User: The target is an EVE domain-containing protein from Gammaproteobacteria.

Target sequence: MAKWLLKSEPSDYSIDDLAQDEITVWNGIRNFQARNFIKEKMRVDDSILFYHSSCKLTGVVGIAKVVSEAYADPAQFDEKSQYYDKKSQQENPKWFVIDVKFERKATAIFLLKEMKTSPELEDLLLFKQSRLSVLPVTDKQWHFIVSKINS

Starting minibinder: DDDDEDEDEDEEDDEDDEEFRRRFERFFRESMRRLKRLLERLEDSGGEELLRFFRRQLESLEDMFERPLDAHIMFYLKRDVKRLVKQLERELSQ

Advisor: The structures and binding effects that follow, however plausible, are computed predictions rather than measurements.

User: The binder's Lys82, in helix 3, forms a salt bridge with the target's Asp21. How does K82R alter the interaction?

Advisor: The predicted interaction is essentially unaltered, so the starting design remains the incumbent, the best so far. Arg82 keeps that bridge and also reaches the target's Asp17 and Tyr13. Either positive side chain seems to serve this acidic patch.

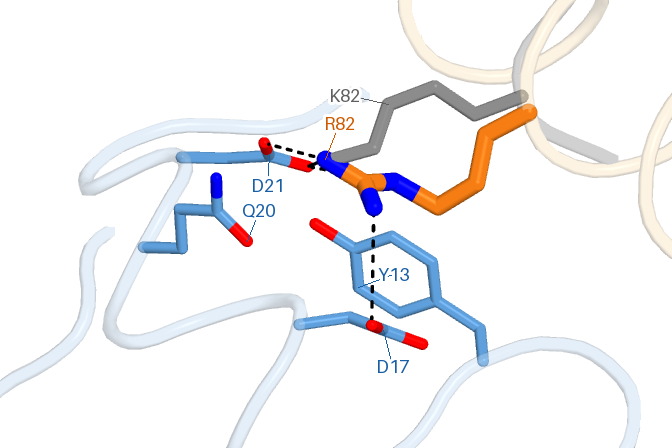
K82R near the target's Tyr13, Asp17, Gln20 and Asp21, with the old side chain gray, the new one orange and target residues blue. These views use one predicted model apiece and draw its polar contacts as dashes; the text counts only contacts that most of the models share.

User: In helix 3, His72 rests against the target's Tyr71, while Asp80 and Arg90 hydrogen-bond to its Asn27 and Ser11 backbone, respectively. Does H72F+D80S+R90V hold the target more firmly than the incumbent does?

Advisor: No, far less firmly, by prediction. The variant has no reliable docked arrangement, so its contacts cannot be read and no single replacement can be blamed.

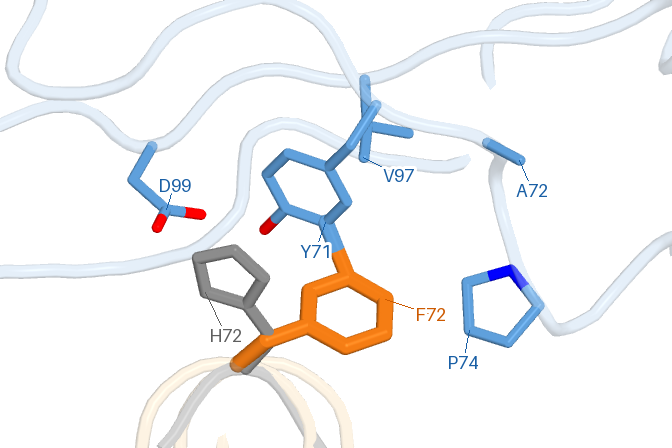
H72F beside the target's Tyr71, Ala72, Pro74, Val97 and Asp99.

User: The binder's Asp4 lies in a loop, without lasting target contact. Does D4G strengthen or weaken the complex?

Advisor: Neither, in the model, and the incumbent stays. Gly4 also makes no stable contact, so losing a charge here probably matters little.

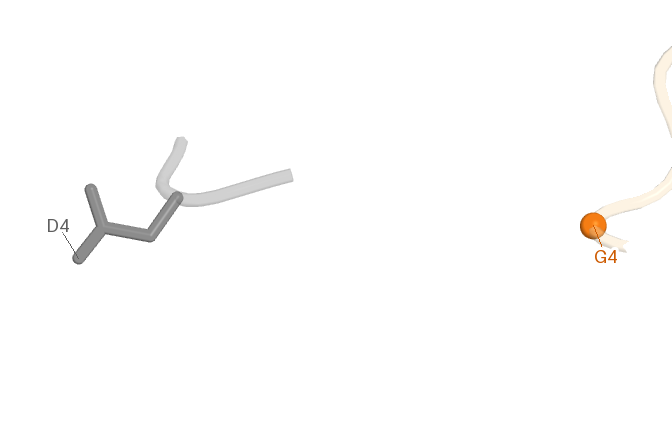
D4G, with the old binder overlaid on the new pose and no target residue close enough to draw.

User: Arg79, in helix 3, pairs with the target's Asp12 and lies against its Tyr13 and Val25. Does R79M weaken or strengthen binding?

Advisor: It weakens predicted binding and is dropped. Met79 still touches Tyr13 and Val25 and adds the target's Thr24, but cannot form a salt bridge. The site appears to favor arginine's combination of a greasy stem and a charged tip.

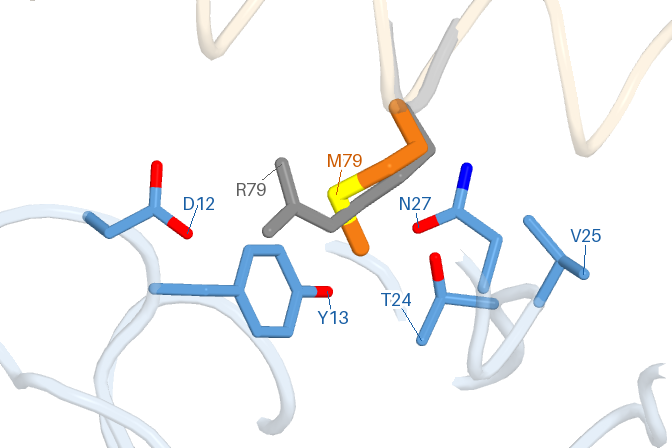
R79M among the target's Asp12, Tyr13, Thr24, Val25 and Asn27.

User: Glu59, in helix 2, lies along the target's Lys80 and forms a salt bridge with it. Does E59R leave binding unchanged?

Advisor: No, computed binding goes down, so Glu59 stays. Arg59 still touches the lysine, but attraction between opposite charges likely becomes repulsion. The binder's Arg83 also loses its bridge to the target's Asp12.

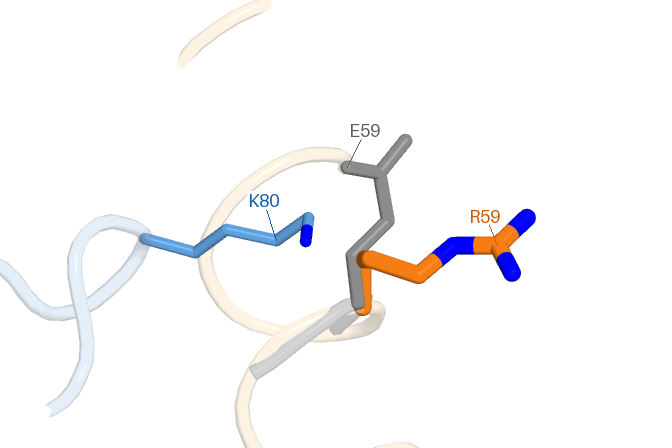
E59R next to the target's Lys80.

User: The binder's His72 touches the target's Tyr71, and Arg90 bonds to its Ser11 backbone. Claim: H72V+R90T binds better than the incumbent. Agree or disagree?

Advisor: Disagree; it is predicted to bind far worse, with no dependable pose. Both positions also changed in the earlier triple replacement, which suggests that at least one is sensitive, without showing which.

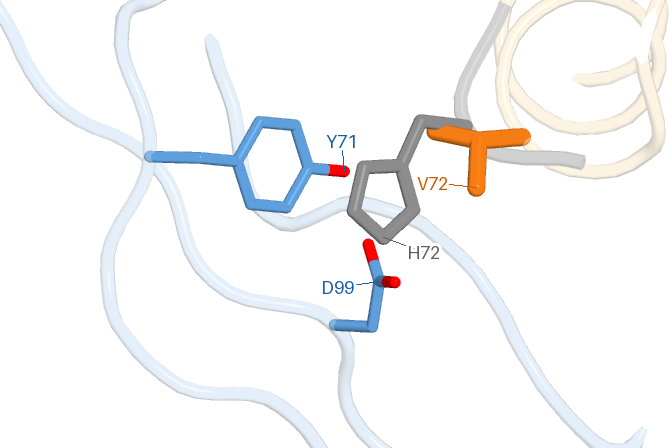
H72V near the target's Tyr71 and Asp99, with the variant overlaid on the earlier design's pose.

User: Lys78, in helix 3, only grazes the target's Asp21. How does K78R alter the interaction?

Advisor: The modelled interaction is enhanced, and this variant becomes the incumbent. Arg78 settles against Asp21, forms a salt bridge with it, and hydrogen-bonds to the target backbone at Asp21 and Ile23. Its broad guanidinium group probably engages oxygens that lysine's single amine cannot span. The binder's His72 also gains a hydrogen bond to the target's Asp99.

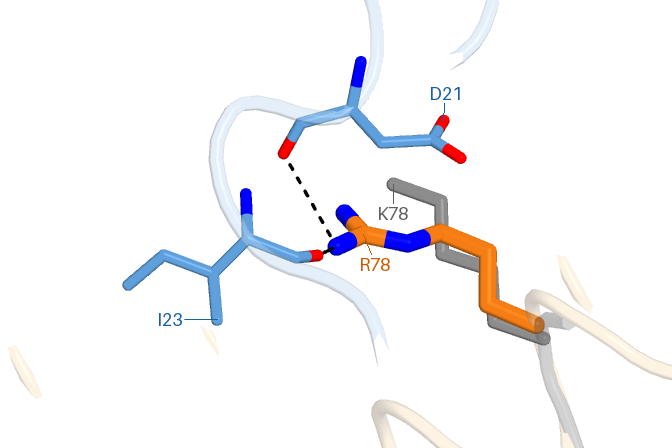
K78R with the target's Asp21 and Ile23.

User: Arg56, in helix 2, bonds to the target's Glu79 backbone and touches its Lys80. Tyr76, in helix 3, covers the target's Val25, Asn27, Asp73 and Pro74, hydrogen-bonding to Asp73. Arg90 bonds to its Ser11 backbone. Is the target held more firmly with R56Q+Y76R+R90E?

Advisor: No, the predicted hold is much looser, and the incumbent stands. Gln56 merely brushes Lys80, and Glu90 has no lasting partner. Arg76 keeps much of the packing and forms a salt bridge with Asp73. The lost backbone bonds or the missing aromatic ring could be responsible, but the effects cannot be separated.

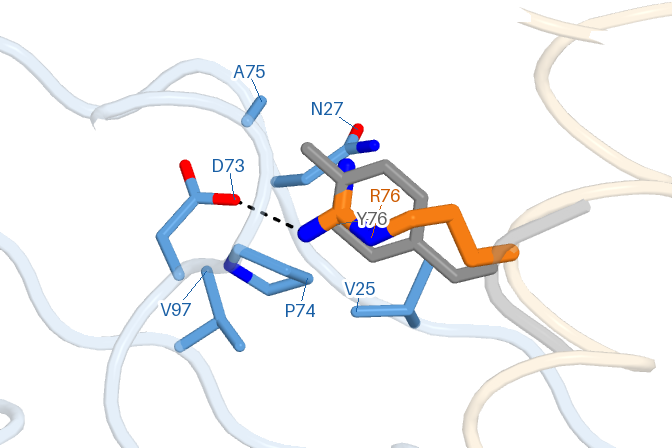
Y76R among the target's Val25, Asn27, Asp73, Pro74, Ala75 and Val97.

User: Next to the binder's Arg56, which grips the target's Glu79 and Lys80, Gln57 bonds to the target backbone at Lys80 and Gln82 and touches Ser81. Does R56I+Q57K strengthen or weaken the complex?

Advisor: It greatly weakens the predicted complex and is discarded. Ile56 loses steady contact, Lys57 hardly reaches Gln82, and the binder's Phe53 comes away from Gln82 too. Helix 2 seems to need its bonds to this loop's backbone: isoleucine's side chain offers none, and lysine cannot both donate and accept as glutamine does. Each replacement's share is unknown.

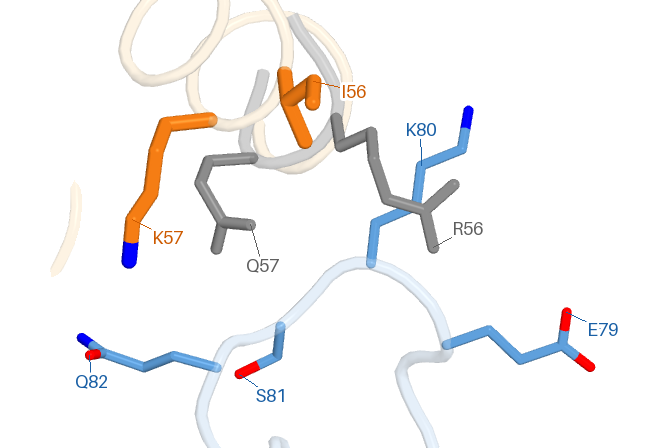
R56I+Q57K beside the target's Glu79, Lys80, Ser81 and Gln82.

User: The binder's Asp80 hydrogen-bonds to the target's Asn27, and Lys82 pairs with its Asp21. Does D80N+K82R weaken or strengthen binding?

Advisor: Neither; predicted binding is steady, and neither replacement is kept. Arg82 preserves the salt bridge, while Asn80 only skims Asn27, suggesting that the original hydrogen bond contributes little.

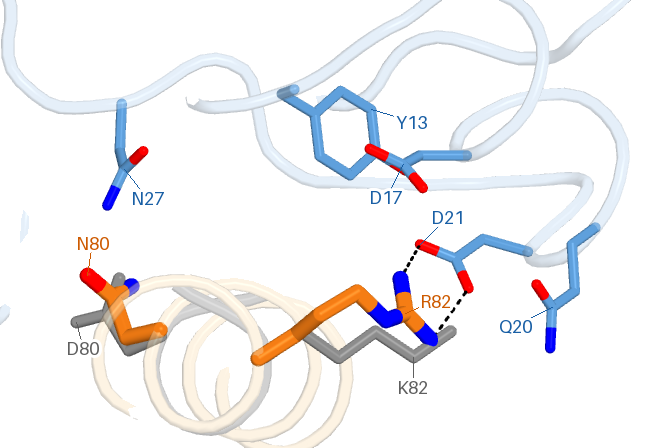
D80N+K82R with the target's Tyr13, Asp17, Gln20, Asp21 and Asn27.

User: The binder's His72 now both touches the target's Tyr71 and bonds to its Asp99. Does H72L leave binding unchanged?

Advisor: No, expected binding falls sharply, and no trustworthy pose emerges. Leucine cannot hydrogen-bond through its side chain and may suit this partly polar spot poorly. Changing position 72 alone is enough to upset this design, which might also explain the results with phenylalanine and valine.

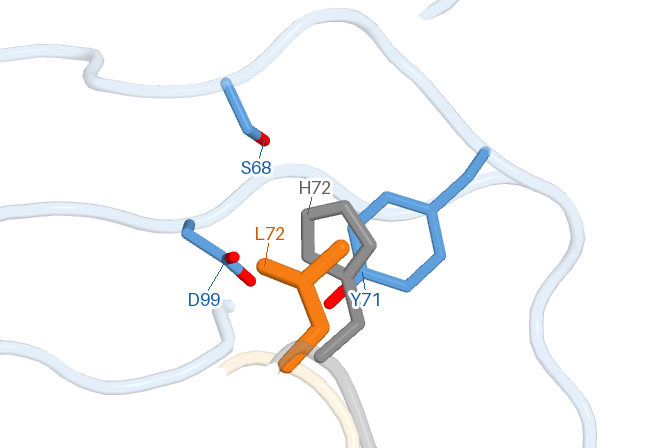
H72L near the target's Ser68, Tyr71 and Asp99, with the variant overlaid on the earlier design's pose.

User: The binder's Asp70, in a loop, has no stable target contact, and Lys86, in helix 3, pairs with the target's Asp17. Claim: D70T+K86R binds better than the incumbent. Agree or disagree?

Advisor: Agree, it is predicted to bind better, and both replacements carry forward. Thr70 has no steady partner either. Arg86 keeps the Asp17 bridge, leans on the target's Asp12 and bonds to its backbone. Asp12's salt bridging shifts from the binder's Arg79 and Arg83 to Arg90. Arginine's extra reach is a plausible cause, though Thr70 may contribute.

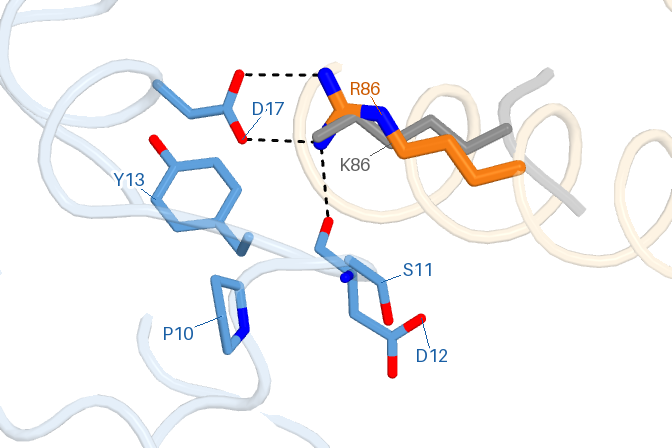
K86R among the target's Pro10, Ser11, Asp12, Tyr13 and Asp17.

User: The binder's His72 still contacts the target's Tyr71 and Asp99. How does H72N alter the interaction?

Advisor: The computed interaction is greatly diminished, with no convincing pose, so the incumbent is retained. Asparagine is polar but shorter and ringless, so polarity alone apparently cannot replace histidine in this setting.

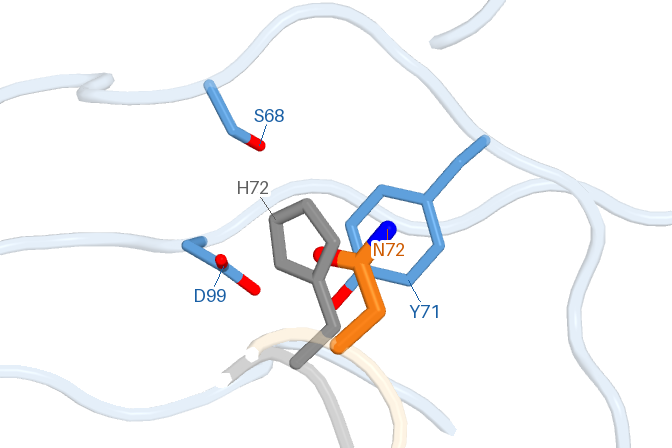
H72N near the target's Ser68, Tyr71 and Asp99, with the variant overlaid on the earlier design's pose.

User: Glu25, in helix 1, has no lasting target contact. In helix 3, His72 meets the target's Tyr71 and Asp99, and Phe75 lies on its Ile23 and Thr24. Does E25L+H72N+F75L hold the target more firmly?

Advisor: Yes, more firmly in the prediction, and all three enter the new incumbent. Leu25 makes no steady contact, Asn72 touches Tyr71 without the Asp99 bond, and Leu75 nestles against the target's Ile23 and Val25. The binder's Tyr76 shifts from the target's Val25 and Asn27 toward Ala75, and Arg79 regains its bridge to Asp12.

Since H72N alone is so damaging, its effect evidently depends on the accompanying replacements. Perhaps the smaller Leu75 lets helix 3 reseat in a way that accommodates asparagine, but a role for Leu25 cannot be excluded.

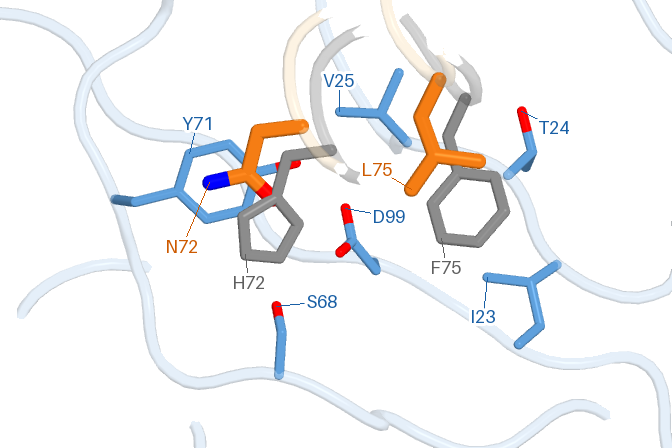
H72N+F75L with the target's Ile23, Thr24, Val25, Ser68, Tyr71 and Asp99.

User: The binder's Leu75 sits against the target's Ile23 and Val25. Does L75A strengthen or weaken the complex?

Advisor: It weakens the modelled complex severely, so leucine stays. Ala75 reaches Val25 but not Ile23, which both phenylalanine and leucine cover. The binder's Arg78 loses its bond to the Ile23 backbone and Arg79 its bridge to Asp12, although other salt bridges form. A methyl group is probably too small for this hydrophobic patch.

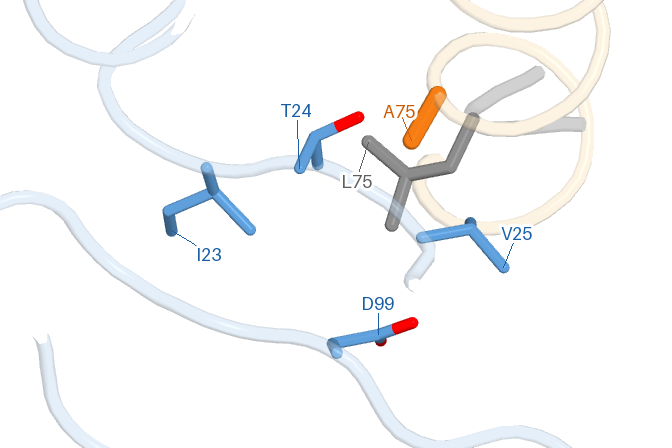
L75A beside the target's Ile23, Thr24, Val25 and Asp99.

User: The binder's Glu5 in a loop, Asp44 in helix 1 and, by now, Asp80 in helix 3 all lack stable target contacts. Does E5A+D44R+D80N weaken or strengthen binding?

Advisor: Neither; expected binding holds about level, and the incumbent stays. Ala5 and Arg44 find no steady partners, and Asn80 just brushes the target's Asn27 and Tyr83. These charges seem too peripheral to matter much.

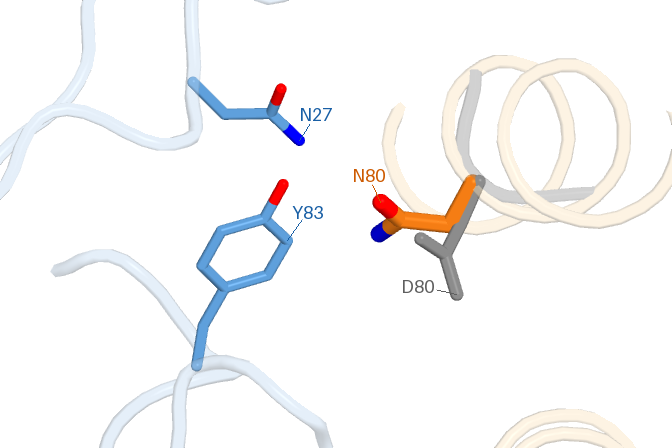
D80N near the target's Asn27 and Tyr83.

User: Which design is best overall, and what does this target want from a binder?

Advisor: The best carries E25L+D70T+H72N+F75L+K78R+K86R. It is predicted to bind far better than the starting design, with a confidently modelled interface.

Final sequence: DDDDEDEDEDEEDDEDDEEFRRRFLRFFRESMRRLKRLLERLEDSGGEELLRFFRRQLESLEDMFERPLTANIMLYLRRDVKRLVRQLERELSQ

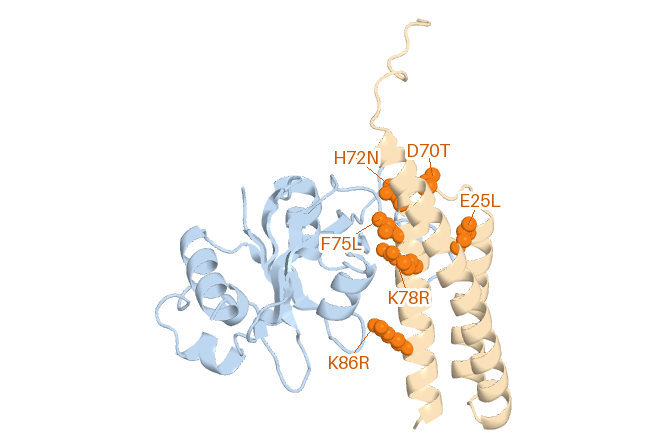
The final complex, with the target pale blue, the binder pale orange and side chains that differ from the start as orange spheres.

On the binder's helix 3, the predictions favor long, positive side chains: Arg78, Arg79, Arg86 and lysine or arginine at 82, facing the target's Asp12, Asp17 and Asp21, with Arg83 bonding to its Asn27. Arginine looks especially useful where it also reaches backbone. Position 75 needs a sizeable hydrophobic residue against the target's Ile23, and Tyr76 covers its Pro74 and Ala75. Position 72, against the target's Tyr71, favors histidine, with asparagine succeeding only alongside Leu25 and Leu75.

On helix 2, the predictions favor Arg56 and Gln57 bonding to the backbone of the target's Glu79–Gln82 loop, and acidic Glu59 and Asp63 around its Lys80. The binder's Phe53 and Ser60 add contacts with the target's Gln82 and Asp78, respectively.

They argue against a positive charge at binder position 59, methionine at 79, alanine at 75, replacing His72 on its own, and giving up helix 2's hydrogen bonds to the target backbone.